Side-chain changes in a minibinder against a Faecalibaculum PTS EIIA domain

Target sequence: MSWFRKKKKETGEVRAVVGGTYVEQEKLPDPVFSQGMMGPAFGIDPTSGNVTAPFDGTVSMMFPTGHALGLTRSDGLELLVHIGVDTVNLNGEGFQAQVKEGQPVKQGDLLVKFDPALVRSRNLSPVVICAFTSELRSCSSCVHGEQVRAGGVLFEASATE

Starting binder sequence: DKFLEKFLEFIKDLRKFIEEKIKNPNKKKLLFEVLDKLVEEGEKDPKKFFESLERKFKQRFMVILPGEEGIQAFELFEKFKEELNQ

Structure prediction before any mutation:
């Protein structure tokens, strides 16, 4: 029975927080992210507003407006999830946090519900940006093509060996 | 302590930047609140705080700024880092 240990702990999988169209770092519509100032980053142009946890971890930061949150995994990997570009300017309109700072989460748990149509109606991009804000010991891409599904594996990344 | 002195100078530069460049009152309020908390943490345990400062700055401060103003704020942070390594 001990031989049926879960593989998740060994792989370091980082899964898509939403479904949609993958956006590589250099094409992100914000120079802070596209130039790598926040660390290695990517985006997803979302088909829905249900932002879910990319791995098991803890909510290390939750902004009062609901447009940004930080997650920390047990190996020390830190991921910033930034929902849309300049969406802090909406002052929380169209965003509903589903978790609190300090809360443990499991992969797939709903973190934030937001309204991409509302964001677009305000002439803002609804792209969901993820940035690795901790040191990476290794990171490999599992992205195939431009379309990604919510919960699909995008990367295998580790903060430790 | 030299770390705390340089950090407080950096915070002073950021406060001046916010006063001069950021016009949105809600965004300005959020930025000042973040700076106040960073100062509070830095004064409590300067050495331990410095080990986490870059991550905290990125995750708490930089997520509020629009692109070009964010670049300017990050340049101030990079200058501070250079001065610590002198």
């Amino acid at each position: 029975m001990s031989w049926f240990r879960k593989k998740k702990k060994e792989t370091g999988e980082v899964r898509a927080v939403v479904g949609g169209t993958y956006v590589e770092q250099e094409k992100l519509p914000d120079p802070v992210f596209s130039q790598g100032m926040m660390g290695p980053a990517f985006g997803i142009d979302p088909t829905s507003g249900n932002v879910t946890a990319p791995f098991d971890g803890t909510v290390s930061m939750m902004f009062p407006t609901g447009h940004a949150l930080g997650l920390t995994r047990s190996d020390g990997l830190e991921l910033l999830v930034h929902i849309g570009v300049d969406t802090v300017n909406l002052n929380g309109e169209g965003f509903q946090a589903q978790v609190k700072e300090g809360q443990p989460v499991k992969q797939g748990d709903l973190l934030v519900k937001f309204d991409p149509a509302l964001v677009r109606s305000r002439n803002l991009s609804p792209v969901v940006i993820c940035a690795f804000t901790s040191e990476l010991r290794s990171c490999s891409s599992c992205v195939h093509g431009e379309q990604v599904r919510a919960g699909g594996v995008l990367f295998e990344a580790s903060a430790t060996e | 302590d030299k770390f705390l002195e340089k950090f407080l100078e950096f915070i002073k530069d950021l406060r001046k930047f916010i006063e001069e460049k950021i016009k949105n009152p809600n965004k300005k309020k959020l930025l000042f609140e973040v700076l106040d908390k960073l100062v509070e943490e830095g004064e409590k345990d300067p050495k331990k705080f410095f080990e986490s400062l870059e991550r905290k700055f990125k995750q708490r401060f930089m997520v509020i700024l629009p692109g070009e103003e964010g670049i300017q704020a990050f340049e101030l942070f990079e200058k501070f880092k250079e001065e610590l390594n002198q």

The target was a PTS EIIA type-1 domain-containing protein from Faecalibaculum, and the binder was a helical protein of 86 residues. The target site combined strand and loop residues, including Met61, Phe63, His67, Glu78, Leu80 and His82, with two helical patches, one around Pro31 and Val32, beside Met37 and Met38, and the other around Val88.

All structures and binding changes were computed, and none was measured in the laboratory. Each variant was built on, and compared with, the best design so far, termed the baseline.

Variant 1. Gln59Tyr replaced a residue in the binder's third helix that hydrogen-bonded to and packed against target Thr133. Applied to this binder, the mutation was predicted to be detrimental to binding. The complex could not be modelled reliably, but a rigid aromatic ring may have been too bulky here.

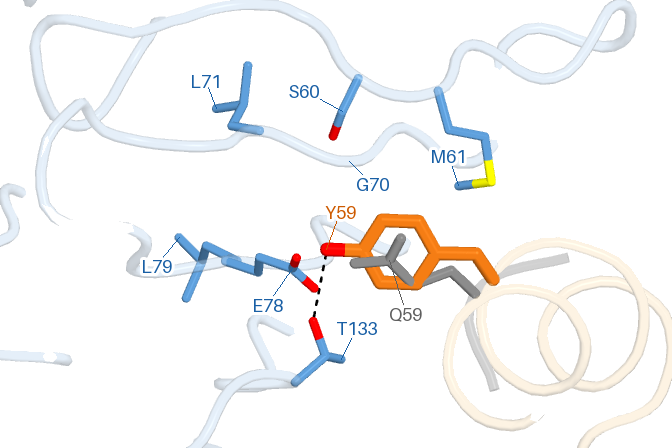
Gln59Tyr near target Met61, Glu78 and Thr133, with the old side chain in gray, the new one in orange and target residues in blue. Dashes in these pictures mark polar contacts in a single prediction; some don't hold up in repeat predictions, and the text doesn't count them.

Variant 2. Ile71Thr altered a fourth-helix residue resting on target Pro31 and Met37. The best guess from the modelling was that binding remained essentially unchanged. Threonine kept both contacts, presumably because its branched shape and methyl group could stand in for isoleucine.

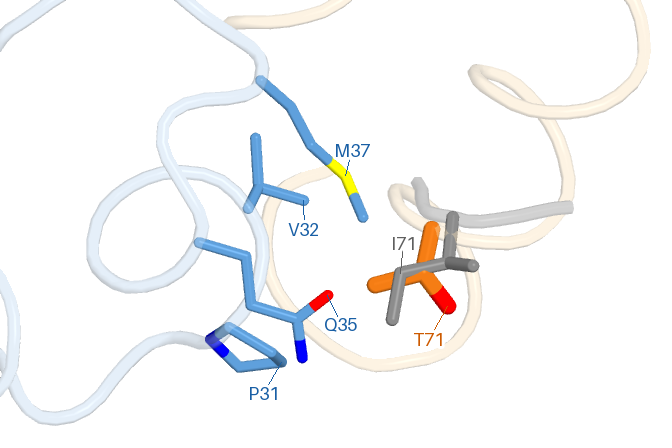
Ile71Thr with target Pro31, Val32, Gln35 and Met37.

Variant 3. Met62Gln changed a third-helix side chain that lay against target Val32 and Met38. With this mutation, the binder was expected to grip the target about as well as before. Glutamine only grazed those residues and Met37, and binder Val63 lost contact with target Ala68, while binder Asn24 gained a hydrogen bond to target Asn89. The methionine's packing therefore appeared dispensable, or its loss was offset.

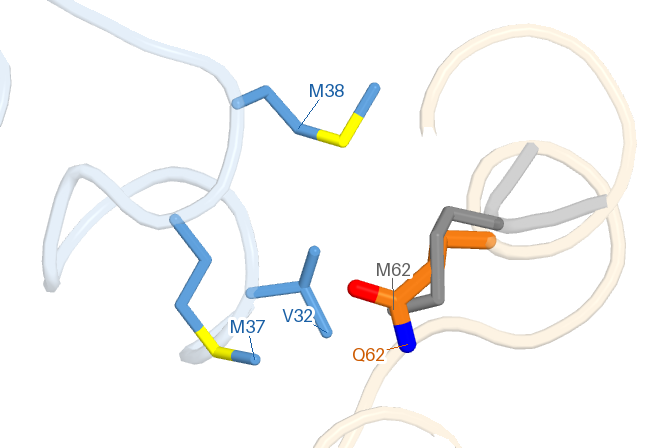
Met62Gln with target Val32, Met37 and Met38.

Variant 4. Arg55Asn+Lys58His+Val63Lys altered three positions in the third helix. Arg55 had formed a salt bridge with target Glu78, and Lys58 had leaned on target Met38. Val63 had nestled among target Phe63, Ala68, Leu80 and His82, its backbone hydrogen-bonding to His67 and His82. The model suggested that the combination severely hindered recognition, and no dependable binding arrangement emerged. Placing a charge in the valine's largely nonpolar pocket was a plausible cause, as was losing the salt bridge, but the effects could not be separated.

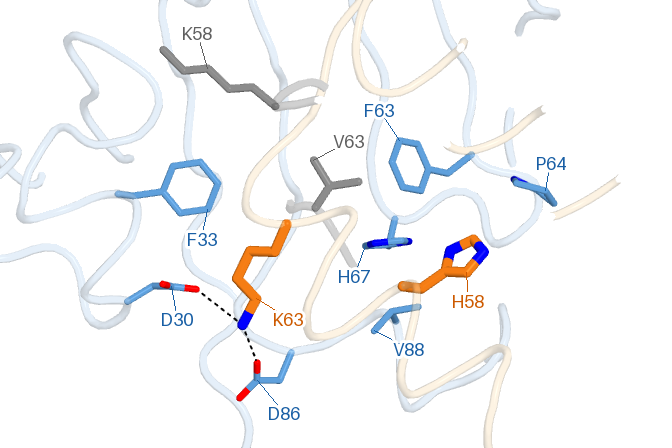
Val63Lys and Lys58His with target residues including Phe63, His67, Asp86 and Val88.

Variant 5. Ile64Tyr replaced a third-helix residue packed against target Phe63 and Val88. Relative to the baseline, it gave a poorer predicted binder. Its placement on the target was uncertain, although a space suited to a compact aliphatic group may not have admitted a phenol ring.

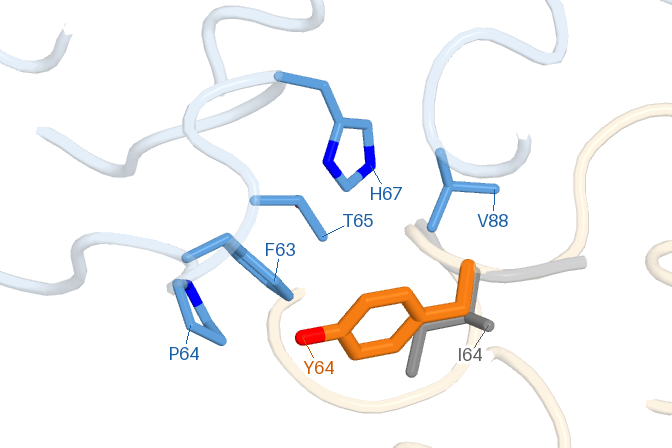
Ile64Tyr with target Phe63, Thr65, His67 and Val88.

Variant 6. Gln59Met changed the binder glutamine that hydrogen-bonded to target Thr133. The mutation was predicted to be neutral for binding. Methionine gave up the hydrogen bond but packed against target Met61, Leu80 and Thr133, while binder Val63 lost contact with target Ala68. A flexible chain seemed to fit where tyrosine had not, perhaps trading a polar interaction for comparable nonpolar ones.

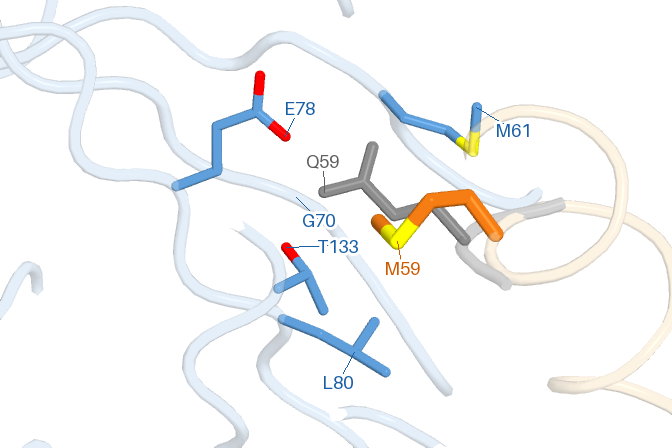
Gln59Met with target Met61, Glu78, Leu80 and Thr133.

Variant 7. Arg60Met removed a positive charge from a third-helix position that only brushed target Phe63. The computed expectation was that it weakened binding. No trustworthy complex was obtained, and the arginine's marginal contact did not explain the loss.

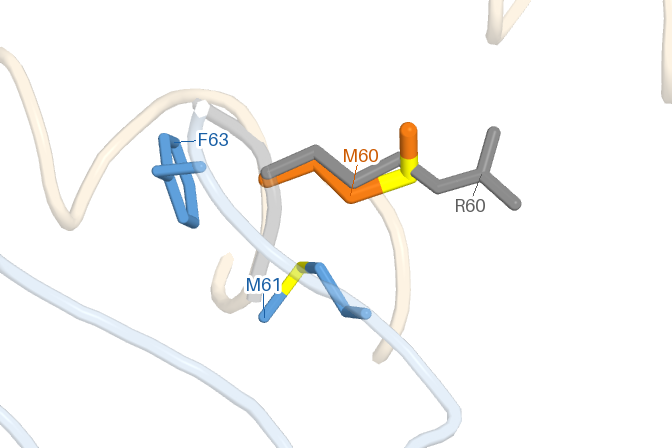
Arg60Met with target Met61 and Phe63.

Variant 8. Gly67Ile added a side chain in the loop between the binder's third and fourth helices, where glycine had lightly touched target Asp30, Pro31 and Val32. This binder was predicted to hold the target less well, and its position could not be established. Isoleucine might have crowded the target or disfavored a backbone turn accessible to glycine.

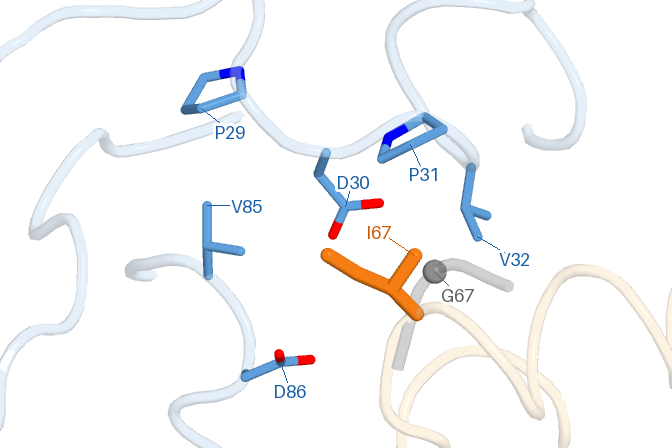
Gly67Ile with target Asp30, Pro31, Val32 and Asp86.

Variant 9. Leu30Tyr altered a second-helix residue that scarcely reached target Val88. The model suggested that it enhanced recognition. Tyrosine packed against target Phe63, Thr65 and Val88 and hydrogen-bonded to Asn91. Its ring probably covered surface that leucine could not reach, with the hydroxyl suited to the polar rim. This variant became the baseline.

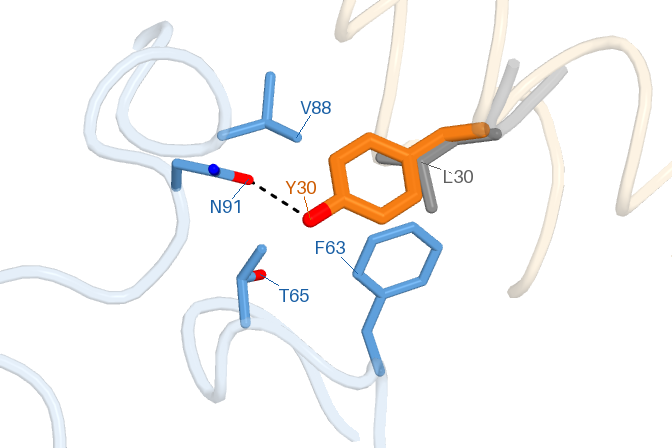
Leu30Tyr with target Phe63, Thr65, Val88 and Asn91.

Variant 10. Phe74Leu changed a fourth-helix residue lying on target Met37. Relative to the baseline, it made a better predicted binder. Leucine retained that contact, and binder Ile64 regained packing against target Val88, which had lapsed in the preceding baseline. The smaller side chain may have let the binder settle differently. The mutation was carried forward alongside Leu30Tyr.

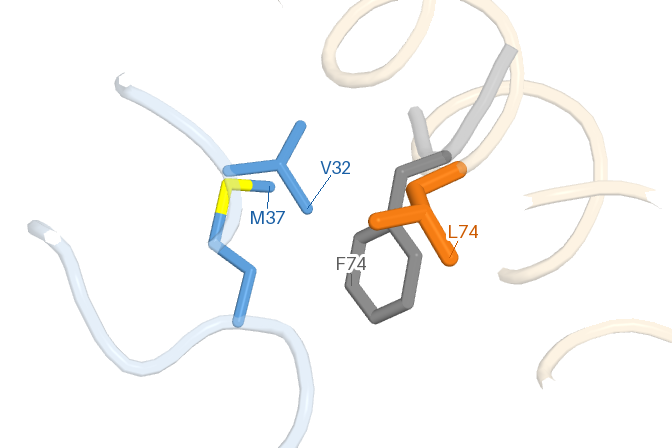
Phe74Leu with target Val32 and Met37.

Variant 11. Glu68Leu replaced a fourth-helix glutamate that packed on target Pro31. It was predicted to be highly detrimental to binding, and the model found no convincing docking position. The original contact did not account for this, since leucine can also pack against proline. The glutamate's charge or solvent exposure may have mattered.

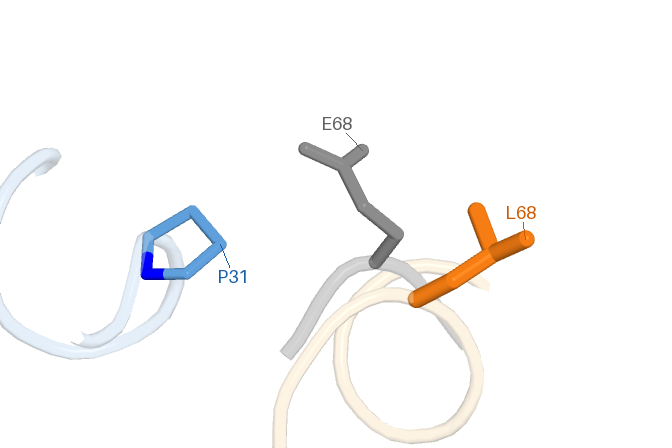
Glu68Leu with target Pro31.

Variant 12. Tyr30Gln exchanged the binder ring that covered target Phe63, Thr65 and Val88 and hydrogen-bonded to Asn91. The best computational guess was that it greatly weakened binding. The resulting complex was too uncertain to interpret. Glutamine can form hydrogen bonds but lacks a broad nonpolar face, so tyrosine's advantage over both it and leucine probably depended on the ring's reach and packing.

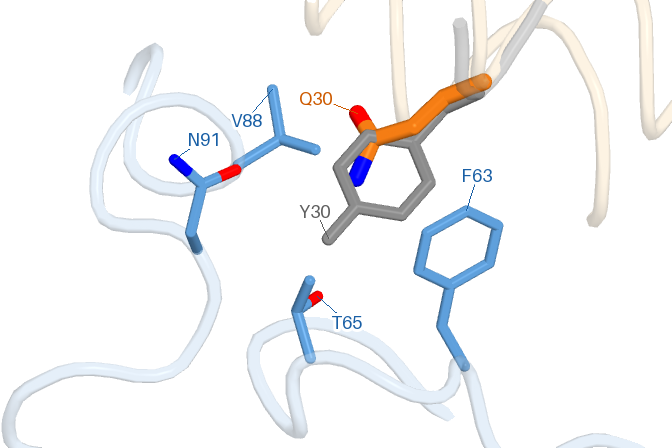
Tyr30Gln with target Phe63, Thr65, Val88 and Asn91.

Variant 13. Met62Arg altered the binder methionine resting on target Val32 and Met38. With this mutation, the binder was expected to grip the target far worse, and no reliable fit was found. Because neutral glutamine had been tolerated on the starting design, arginine's charge or greater size was a likelier cause than the loss of methionine itself.

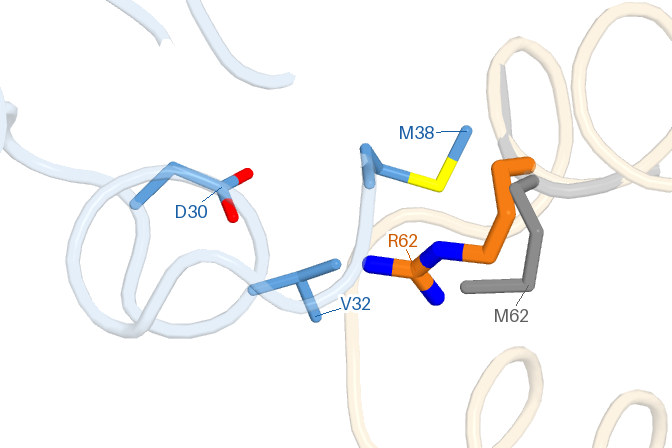
Met62Arg with target Asp30, Val32 and Met38.

Variant 14. Lys27Leu+Arg55Lys+Glu68Tyr spanned three binder helices. In this baseline, Lys27 formed a salt bridge with target Asp86 and packed on Val88, Arg55 paired with target Glu78, and Glu68 lay against target Pro31. The model suggested that the combination strongly hindered recognition. Leu27 kept only the packing, Lys55 preserved its salt bridge, and Tyr68 made no consistent contact. Binder Tyr30 lost its interactions with target Thr65, Val88 and Asn91. New hydrogen bonds, from binder Lys58 to the backbone of target Met37 and from the backbone of binder Gly67 to target Asp86, apparently did not compensate. No single mutation could be blamed, though the result echoed the earlier replacement of Glu68.

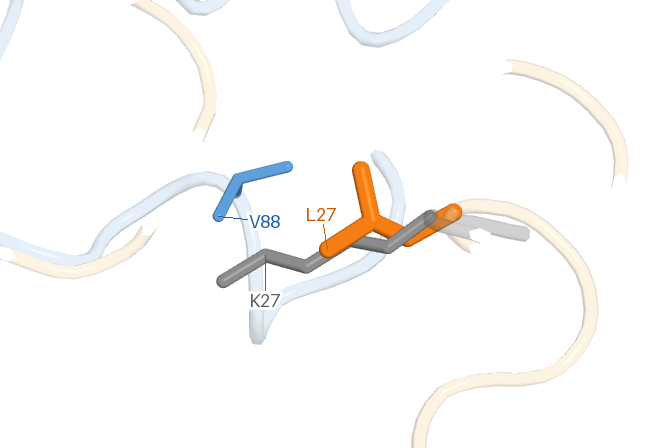
Lys27Leu with target Val88, the old binder superimposed on the new pose.

Variant 15. Gln59Glu introduced a charge at a binder position that, in this baseline, only skimmed target Ser60, Met61, Gly70, Glu78 and Thr133. It yielded a poorer predicted binder than the baseline. The new carboxylate lay close to target Glu78, binder Val63 lost its backbone hydrogen bond to target His82, and binder Ile64 left target Val88. Repulsion between the glutamates may have displaced the helix.

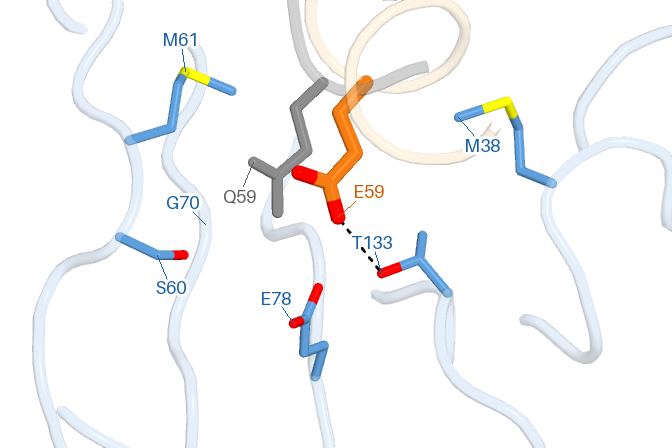
Gln59Glu with target Ser60, Met61, Glu78 and Thr133.

Variant 16. Lys27Gln+Gln59Glu+Pro66Ser replaced the binder lysine that engaged target Asp86 and Val88, the glutamine lying loosely near target Ser60 and Met61, and a loop proline packed on target Asp30 and Val32. Together, the mutations were predicted to be highly beneficial for binding. Gln27 merely brushed target Asn89, Glu59 hydrogen-bonded to target Ser60 and packed on Met61, and Ser66 hydrogen-bonded to target Asp86. Binder Val63 added packing against target His67, whereas binder Met62 and Ile64 lost contact with target Val32 and Val88, respectively. Since Gln59Glu alone had been unfavorable, the gain required one or both accompanying mutations, perhaps because a more flexible loop let the glutamate find a better position. All three entered the baseline.

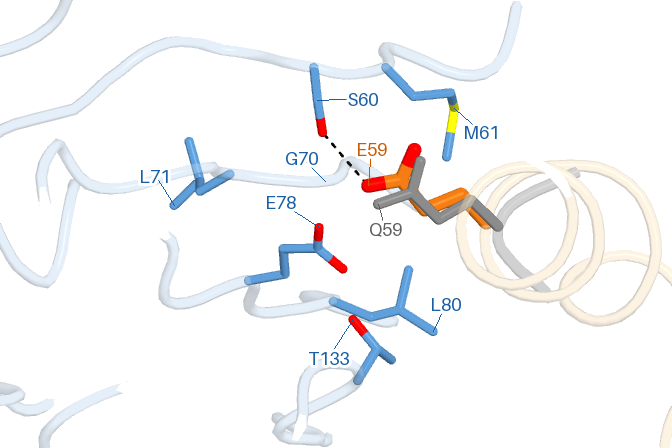
Gln59Glu in the triple variant, with target Ser60, Met61, Glu78 and Thr133.

Variant 17. Leu74Phe restored the original residue where binder leucine packed on target Met37. The computed expectation was that binding stayed about the same. Phenylalanine kept the Met37 contact, while binder Val63 lost its packing against target His67. Leucine's earlier advantage thus seemed to depend on the surrounding sequence. The baseline was retained.

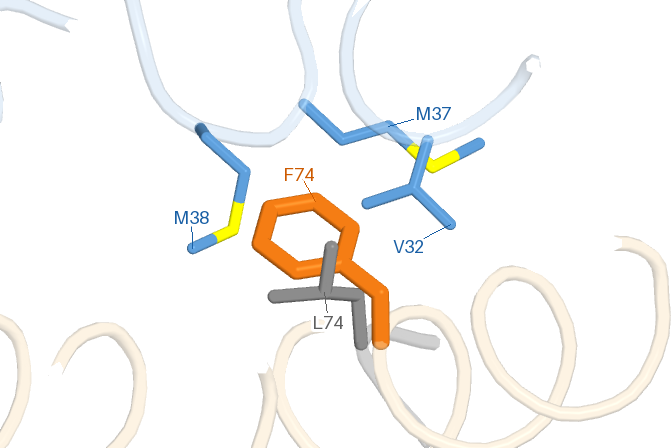
Leu74Phe with target Val32, Met37 and Met38.

The best design overall was variant 16, carrying Lys27Gln+Leu30Tyr+Gln59Glu+Pro66Ser+Phe74Leu. Its interface was modelled with confidence, and it was predicted to bind far better than the starting design.

Final binder sequence: DKFLEKFLEFIKDLRKFIEEKIKNPNQKKYLFEVLDKLVEEGEKDPKKFFESLERKFKERFMVILSGEEGIQALELFEKFKEELNQ

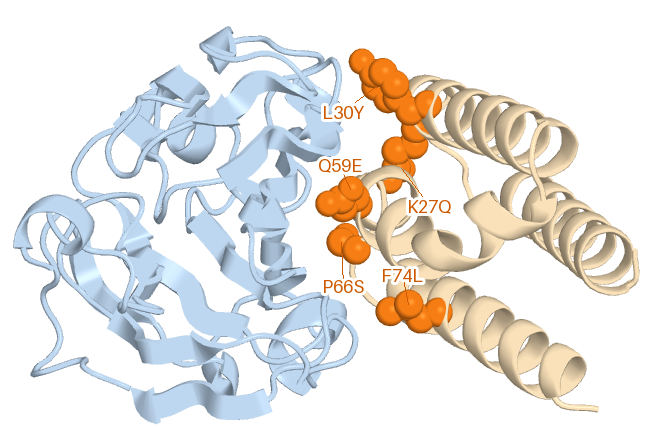
The final complex, with the target in pale blue, the binder in pale orange and side chains that differ from the start as orange spheres.

The predictions favored a nonpolar core bordered by well-placed polar groups. At its center, binder Val63 fitted among target Phe63, His67, Ala68, Leu80 and His82 and made backbone hydrogen bonds to both histidines, with the aliphatic Ile64 alongside on target Phe63. Binder position 30 was best served by tyrosine, covering target Phe63, Thr65 and Val88 and reaching Asn91. Target Met37 accepted isoleucine or threonine at binder position 71 and leucine or phenylalanine at 74, while target Met38 was met by binder Lys58 and Met62, the latter replaceable by uncharged glutamine.

Around the edge, the best modelled interface paired binder Arg55 with target Glu78, binder Ser66 with target Asp86, and the backbone of binder Gly67 with target Asp30. Glutamate at binder position 59, bonded to target Ser60, was favored only in the company of Gln27 and Ser66. The predictions argued for keeping binder Arg60, Gly67 and Glu68, and for avoiding tyrosine at 59 or 64, arginine at 62, glutamine at 30, a carboxylate crowding target Glu78 and, more tentatively, a charge in the central valine's pocket.